# Fitting a minibinder to a head-tail adaptor protein

A phenylalanine on one strand of the target sits in a greasy patch bordered by charged residues. The target is a head-tail adaptor protein from Mesorhizobium, and a 68-residue minibinder lays two helices across this patch. All structures and binding outcomes here are computer predictions, not measurements.

Target sequence: MTGAGDLDRRIELQSATINNSADYNEEVLTWATYASPWAKMEFHSSTESEASARQYAEMGLFFTIRWRPGVDPKHRLIFEDGTYEILGRPREIGRRQFLKLQARLIE

Starting binder: SDEEDSAADSRRKNRSTLRELQRLLRKLEAKLARAGGSESAAVASLRRRIRIIRKLIRVFERILERDQ

Backbone model:
């Protein structure tokens, strides 16, 4: 069982809201933080033998948080001043104990 | 304890990752310099990868500073 000490990084989870500007015909995407959970950050498997620029830029980081409903691949993640897109469906670990997210840096 | 050993392993892996990213950055910057200032899709892609790798380096630097 992963303990609370293993979740030692802070992330923000954000969802988007589409707003129309007062200037009409302009959709503005607004991101808002809906959770700021503690997370365990990992970079790939234990081998860590892959060194190509494409692999590092495309494969991203893994974040494990306490289980929660409502995390969606269309959301994004903020970690250490970086903005990350969530890759694929979050993966449940255990019986609603933890949730593992794969996230790729976009900015 | 197992948690202390796991934390030390994590710091070691993060340092190794930082060194790899730094080596990769130097390789990419040399490749960009050899492009001679030309503008192509390949050069634009190279610049994007360099930007992402620099940001990842900053992330790992911050993590290692916090873990000291």
């Amino acid at each position: 069982m992963t303990g609370a000490g293993d979740l030692d990084r802070r992330i923000e989870l954000q969802s988007a809201t589409i707003n129309n500007s007062a200037d009409y015909n302009e959709e503005v995407l607004t991101w808002a933080t809906y959770a700021s959970p503690w997370a365990k950050m990992e970079f790939h498997s234990s081998t860590e033998s892959e060194a190509s620029a494409r692999q590092y830029a495309e494969m991203g980081l893994f974040f494990t948080i306490r289980w929660r409903p409502g995390v969606d691949p269309k959301h994004r993640l903020i970690f250490e001043d970086g903005t990350y897109e969530i890759l694929g469906r979050p993966r449940e670990i255990g019986r609603r104990q933890f949730l593992k997210l794969q996230a790729r840096l976009i900015e | 304890s197992d948690e202390e050993d796991s934390a030390a392993d994590s710091r070691r892996k993060n340092r190794s990752t930082l060194r790899e990213l730094q080596r990769l950055l130097r390789k990419l910057e040399a490749k960009l310099a050899r492009a001679g200032g030309s503008e192509s899709a390949a050069v634009a892609s190279l610049r994007r990868r360099i930007r992402i790798i620099r940001k990842l380096i900053r992330v790992f630097e911050r993590i290692l500073e916090r873990d000291q």

That phenylalanine is target F43, initially touched by binder T17 and F60. Each mutant is built on and compared with the working design, the best so far.

## 1. Positions 20 and 31

With E to K at position 20 and K to Q at position 31, is the mutant predicted to bind more or less avidly?

Result: About equally. On the first helix, residue 20 only grazes target Y56 with either charge, and residue 31 has no lasting contact. Neither mutation is kept.

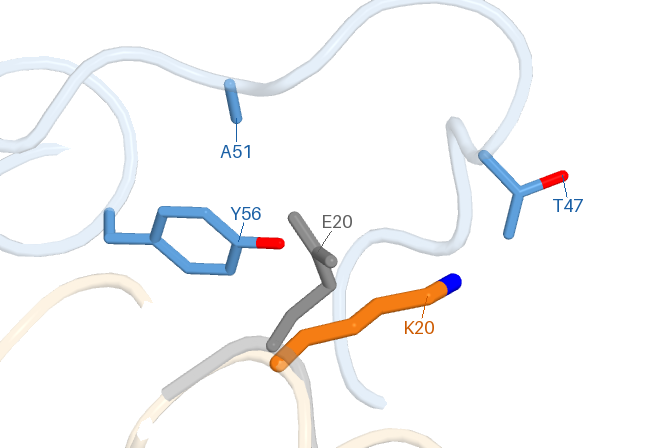
E to K at position 20 with target T47, A51 and Y56; close-ups show old side chains in gray, new in orange and target residues in blue. Dashes in these pictures mark polar contacts in a single prediction; the text follows the consensus of the predictions, so the two can differ.

## 2. Positions 3 and 13

Consider E to L at position 3 and K to R at position 13. Does predicted binding rise, fall or hold?

Result: It holds. Neither first-helix position steadily engages the target, before or after. The working design stays.

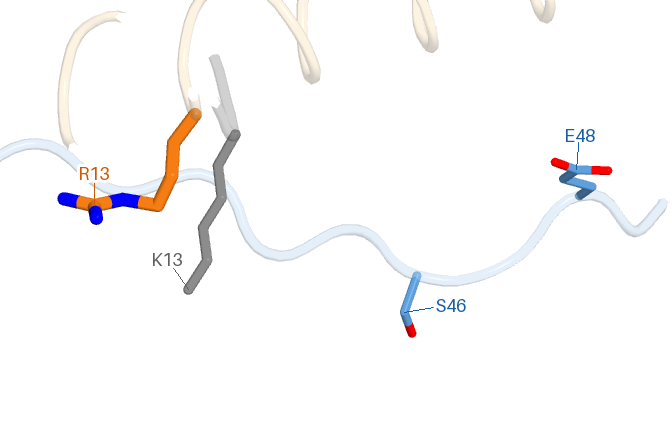
K to R at position 13 with target S46 and E48.

## 3. Positions 17 and 21

What would you expect from T to H at position 17 and L to Y at position 21?

Result: Much weaker predicted binding. H17 still meets target F43, but residue 21 moves from target Y56 to M59. The binder shifts, and its L24 and L28 leave target A53. The two rings may be too bulky for this face of the first helix.

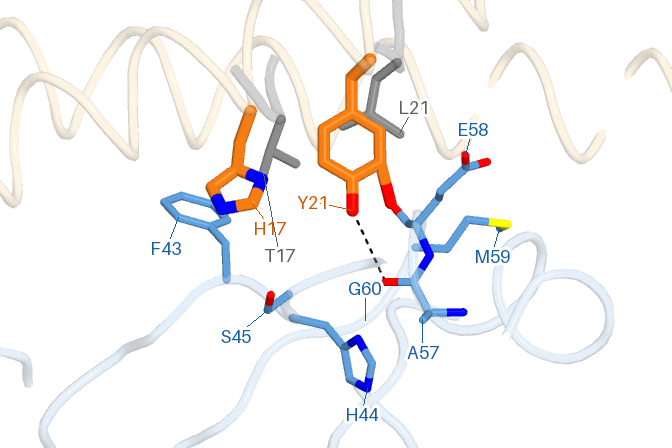
L to Y at position 21 and T to H at position 17 with target F43, H44, S45 and A57 through G60.

## 4. Positions 31 and 56

Can I order K to Q at position 31 with L to F at position 56 without losing binding?

Result: Yes, binding is predicted to improve. On the second helix, L56 touches only target L105, whereas F56 reaches F43, M59, G60, L61, Y84 and L105. The binder resettles, bringing its L21 and I53 against target M59.

The ring probably fills a hydrophobic pocket that leucine leaves partly empty. Q31 makes no steady contact and also appears in the neutral first mutant, so F56 is the likelier cause. Both mutations enter the working design.

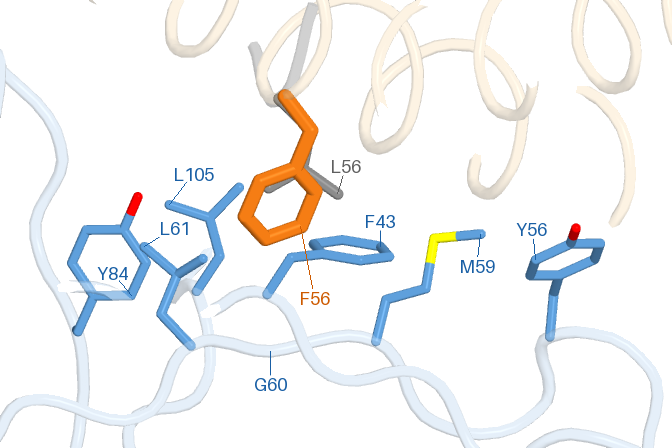
L to F at position 56 with target F43, Y56, M59, G60, L61, Y84 and L105.

## 5. Positions 21 and 60

Do L to E at position 21 and F to R at position 60 make predicted binding more or less avid?

Result: Far less avid. In the working design, L21 rests on target F43 and M59, and F60 on target M41 and F43. The mutant cannot be reliably placed on the target at all. Burying charges against this greasy surface is probably costly, though their separate effects are unknown.

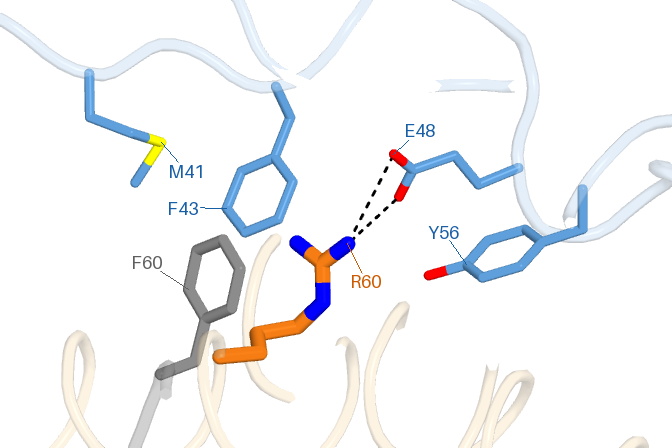
F to R at position 60 with target M41, F43, E48 and Y56.

## 6. Positions 4 and 56

Consider E to V at position 4 and F to Y at position 56. Is modelled binding raised, lowered or preserved?

Result: Lowered. Residue 4 stays clear of the target. Y56 gains a hydrogen bond to the backbone of target L105 but loses M59 and G60 as the binder shifts. Accommodating the hydroxyl may cost more in packing than the bond repays.

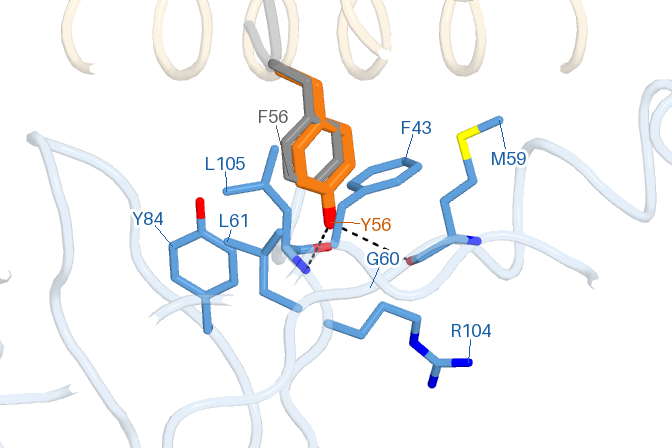
F to Y at position 56 with target F43, M59, G60, L61, Y84, R104 and L105.

## 7. Positions 4 and 17

What might E to R at position 4 and T to S at position 17 do to binding strength?

Result: Weaken it, the prediction says. R4 makes no steady contact, and S17 touches target F43 just as threonine does. The lost methyl group could matter, but the contacts do not explain the drop.

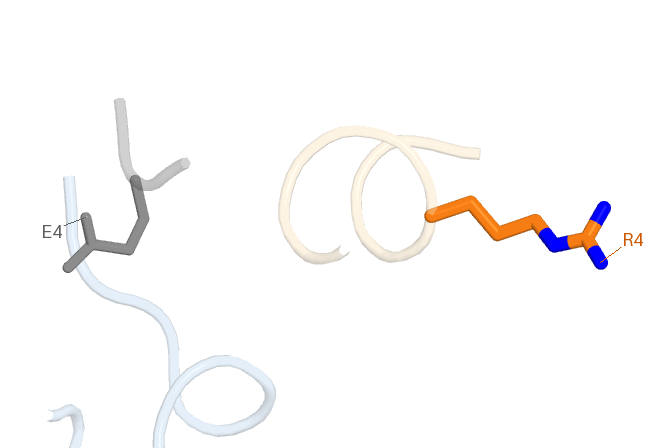
E to R at position 4, with the old binder overlaid on the new placement and no target residue near enough to draw.

## 8. Positions 21 and 62

Is it safe to order L to M at position 21 with R to K at position 62?

Result: No, predicted binding drops. M21 keeps target F43 but loses M59. On the second helix, R62 forms salt bridges with target E80 and D81 and a hydrogen bond to the E80 backbone, while K62 keeps only the D81 bridge. Arginine's broad tip can serve several partners, which may suit this acidic loop, but either mutation could be responsible.

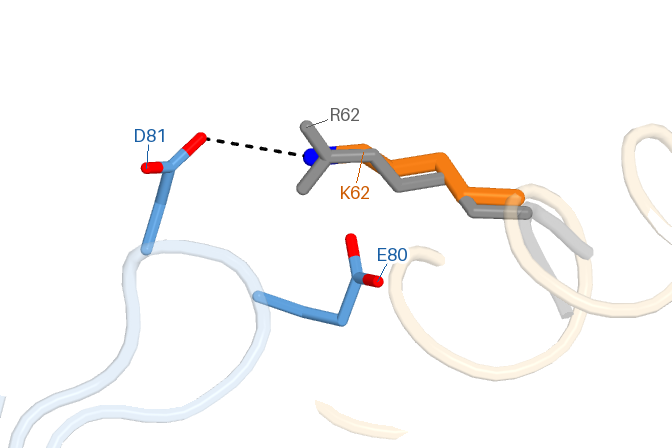
R to K at position 62 with target E80 and D81.

## 9. Positions 60 and 62

With F to W at position 60 and R to K at position 62, is predicted binding more or less avid?

Result: Far less avid. W60 adds target L61 to M41 and F43, but the binder shifts, and its L21, I53 and F56 all lose target M59. K62 again lacks arginine's salt bridge and hydrogen bond to target E80. The larger ring may pry the interface out of register, compounding that loss.

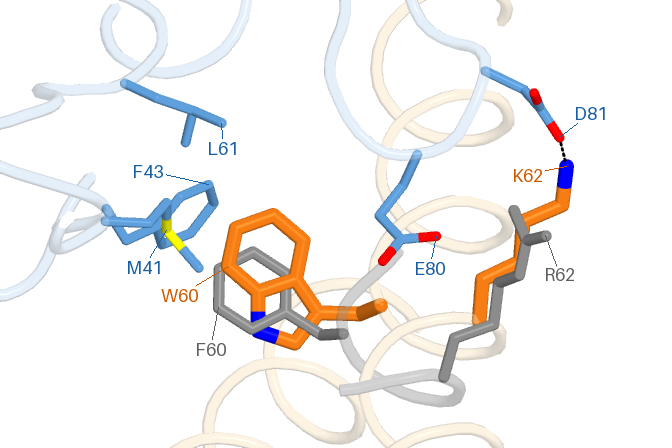
F to W at position 60 and R to K at position 62 with target M41, F43, L61, E80 and D81.

## 10. Positions 10 and 59

Consider S to R at position 10 and V to L at position 59. Does predicted binding rise, fall or hold?

Result: It rises. S10 has no steady partner, whereas R10 reaches from the first helix to form salt bridges with target D6 and D8. On the second helix, V59 only skims target F79, E80 and Y84, while the longer L59 sits firmly against F79 and E80. Charge pairing and closer packing may both help, and both mutations join the working design.

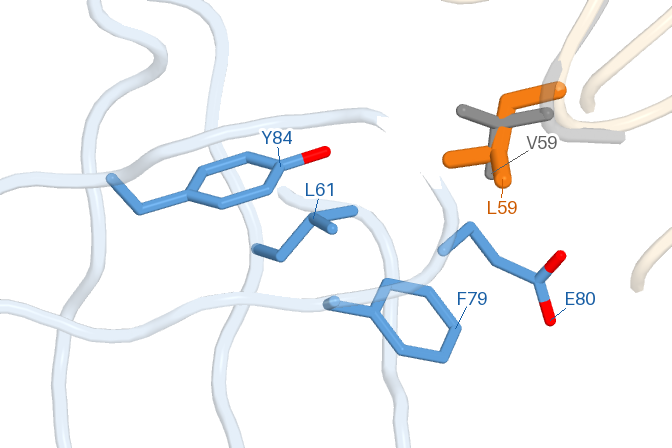
V to L at position 59 with target L61, F79, E80 and Y84.

## 11. Positions 24 and 56

What would you expect from L to V at position 24 and F to L at position 56?

Result: Weaker predicted binding. Residue 24 trades target M59 for A53 and Y56. Binder L56 retains only target L105 from the pocket. This supports the value of the ring, although V24 may share in the loss.

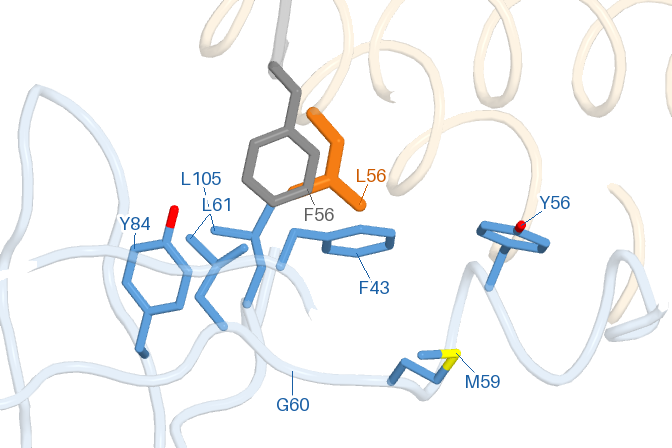
F to L at position 56 with target F43, Y56, M59, G60, L61, Y84 and L105.

## 12. Positions 21 and 67

Can I order L to E at position 21 with D to K at position 67 without losing binding?

Result: No, predicted binding falls sharply. E21 leaves target F43 and barely reaches A57, E58 and M59. Near the binder's end, K67 loses the aspartate's salt bridge to target R9. The binder moves, also breaking the R10 bridges. Both new charges seem ill matched to their original surroundings.

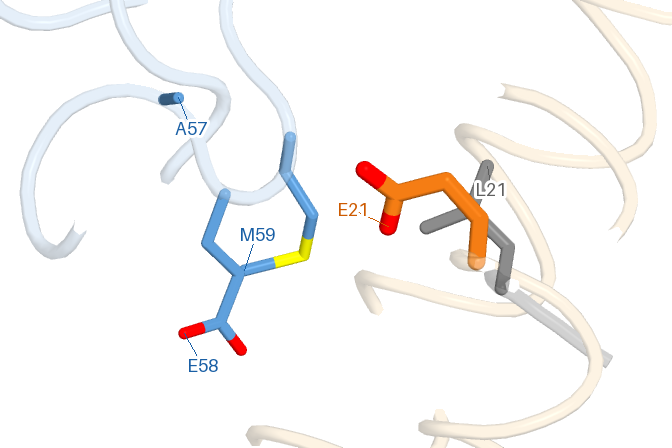
L to E at position 21 with target A57, E58 and M59, the old binder overlaid on the new placement.

## 13. Positions 53 and 62

Do I to W at position 53 and R to H at position 62 make modelled binding more or less avid?

Result: Far less avid. On the second helix, residue 53 swaps target M59 for F43 and Y56. H62, shorter and mostly uncharged, loses the bridge to target D81 and merely brushes E80. Excess bulk and lost charge are both plausible causes.

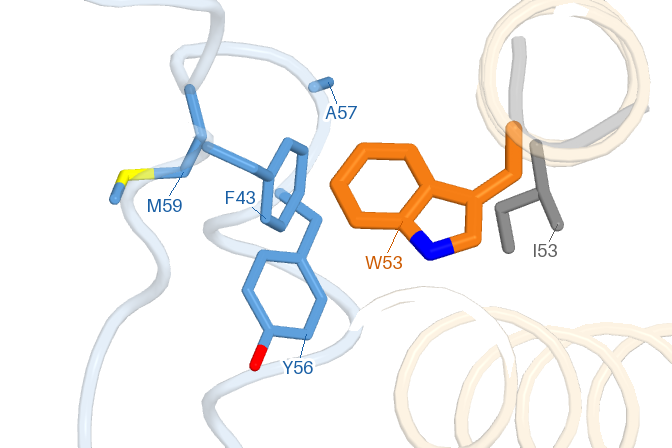
I to W at position 53 with target F43, Y56, A57 and M59.

## 14. Positions 48 and 51

Consider R to N at position 48 and R to I at position 51. Is predicted binding raised, lowered or preserved?

Result: Roughly preserved. Both second-helix salt bridges to target E107 disappear. They involve the last residue of the target chain, where exposure to water may leave them worth little. The working design stays.

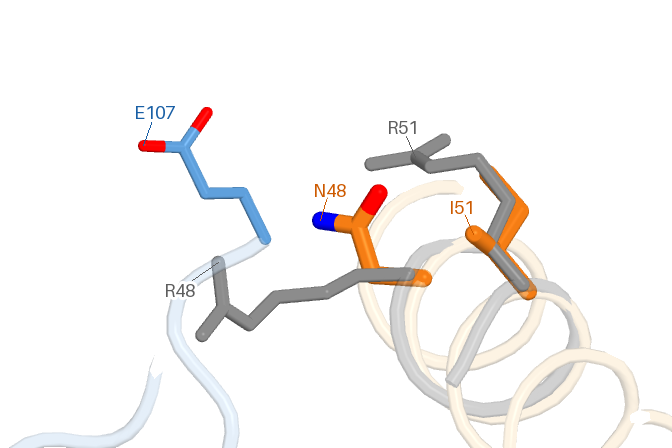
R to N at position 48 and R to I at position 51 with target E107.

## 15. Positions 21 and 67

What might L to H at position 21 and D to E at position 67 do to binding strength?

Result: Greatly weaken it, by prediction. H21 leaves target F43 and hydrogen-bonds to the M59 backbone. E67 keeps its charge yet loses target R9. The binder shifts much as in mutant 12, suggesting that replacing L21 with a polar residue is the shared problem, though neither mutant isolates it.

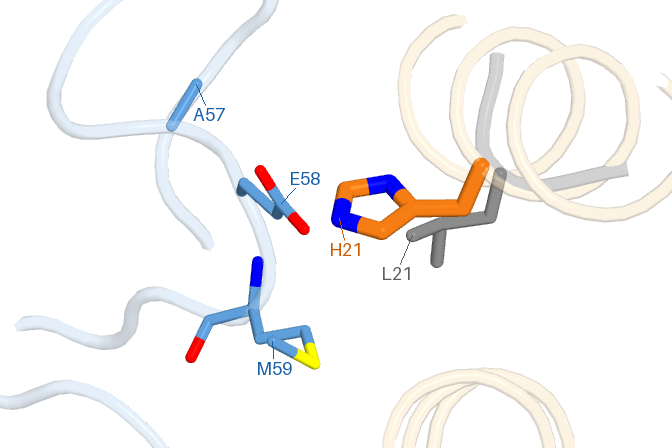
L to H at position 21 with target A57, E58 and M59, the old binder overlaid on the new placement.

## 16. Positions 52 and 60

Is it safe to order I to V at position 52 with F to L at position 60?

Result: Yes, predicted binding holds about steady. I52 only grazes target L105 and E107, while V52 rests on A57 and L105. L60 keeps target F43 but loses M41. As the binder shifts, its T17 and E20 reach target Y56, perhaps compensating. Neither mutation is kept.

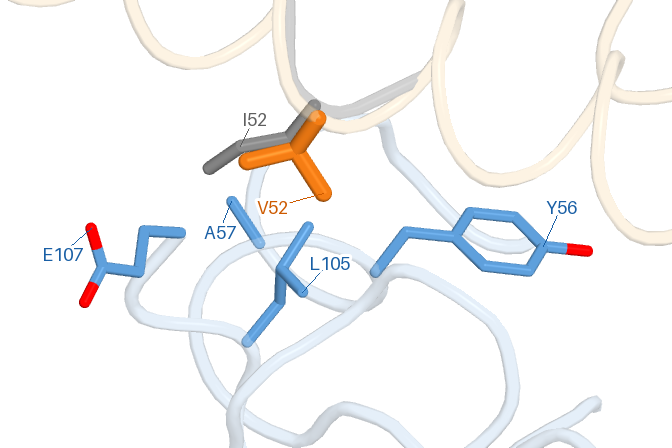
I to V at position 52 with target Y56, A57, L105 and E107.

## 17. Positions 51 and 63

With R to G at position 51 and I to L at position 63, is predicted binding more or less avid?

Result: About equally avid. G51 gives up the bridge to target E107, again at no apparent cost. L63 keeps target F79 and adds R9, so either hydrophobic shape seems to fit. The working design stays.

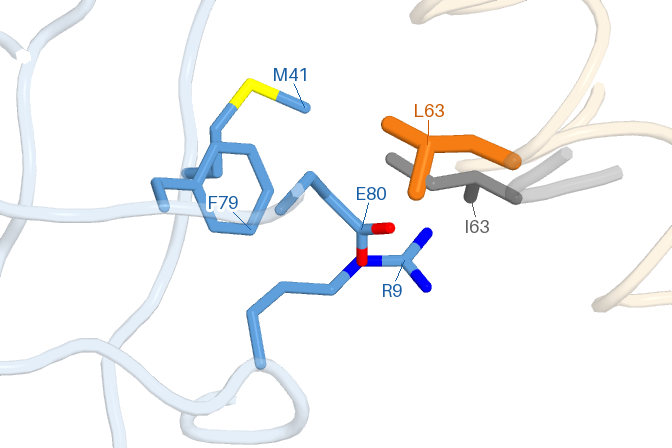
I to L at position 63 with target R9, M41, F79 and E80.

## What this target wants

The best design is mutant 10, predicted to bind far better than the start. It carries S to R at position 10, K to Q at position 31, L to F at position 56 and V to L at position 59.

Final binder: SDEEDSAADRRRKNRSTLRELQRLLRKLEAQLARAGGSESAAVASLRRRIRIIRKFIRLFERILERDQ

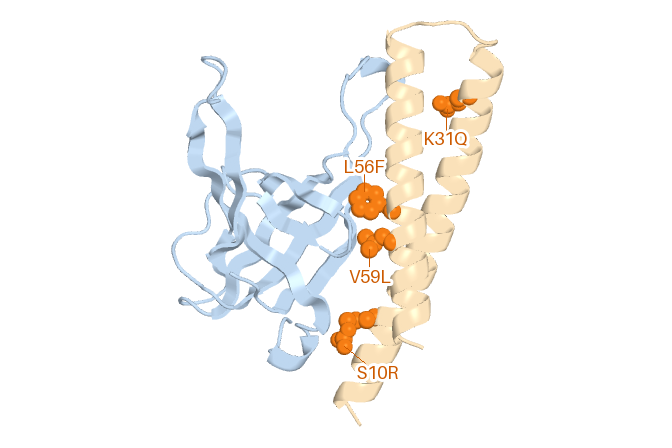
The final complex, with the target pale blue, the binder pale orange and side chains changed from the start as orange spheres.

The predictions favor a hydrophobic center built on binder F56, in the pocket lined by target F43, M59, G60, L61, Y84 and L105. Around it they favor binder L21 and F60 on target F43, binder I53 on target M59, and binder L59 and I63 on target F79. Leucine appears tolerable at 60 and 63.

At the rim, they favor binder R10 by target D6 and D8, binder R62 by target D81, and binder D67 by target R9. The bridges to target E107 look dispensable.

Since mutations come in pairs, individual effects remain inferences. Even so, the predictions argue against polar or charged residues at binder position 21, arginine at 60, tryptophan at 53 or 60, tyrosine or leucine at 56, and shorter replacements for R62.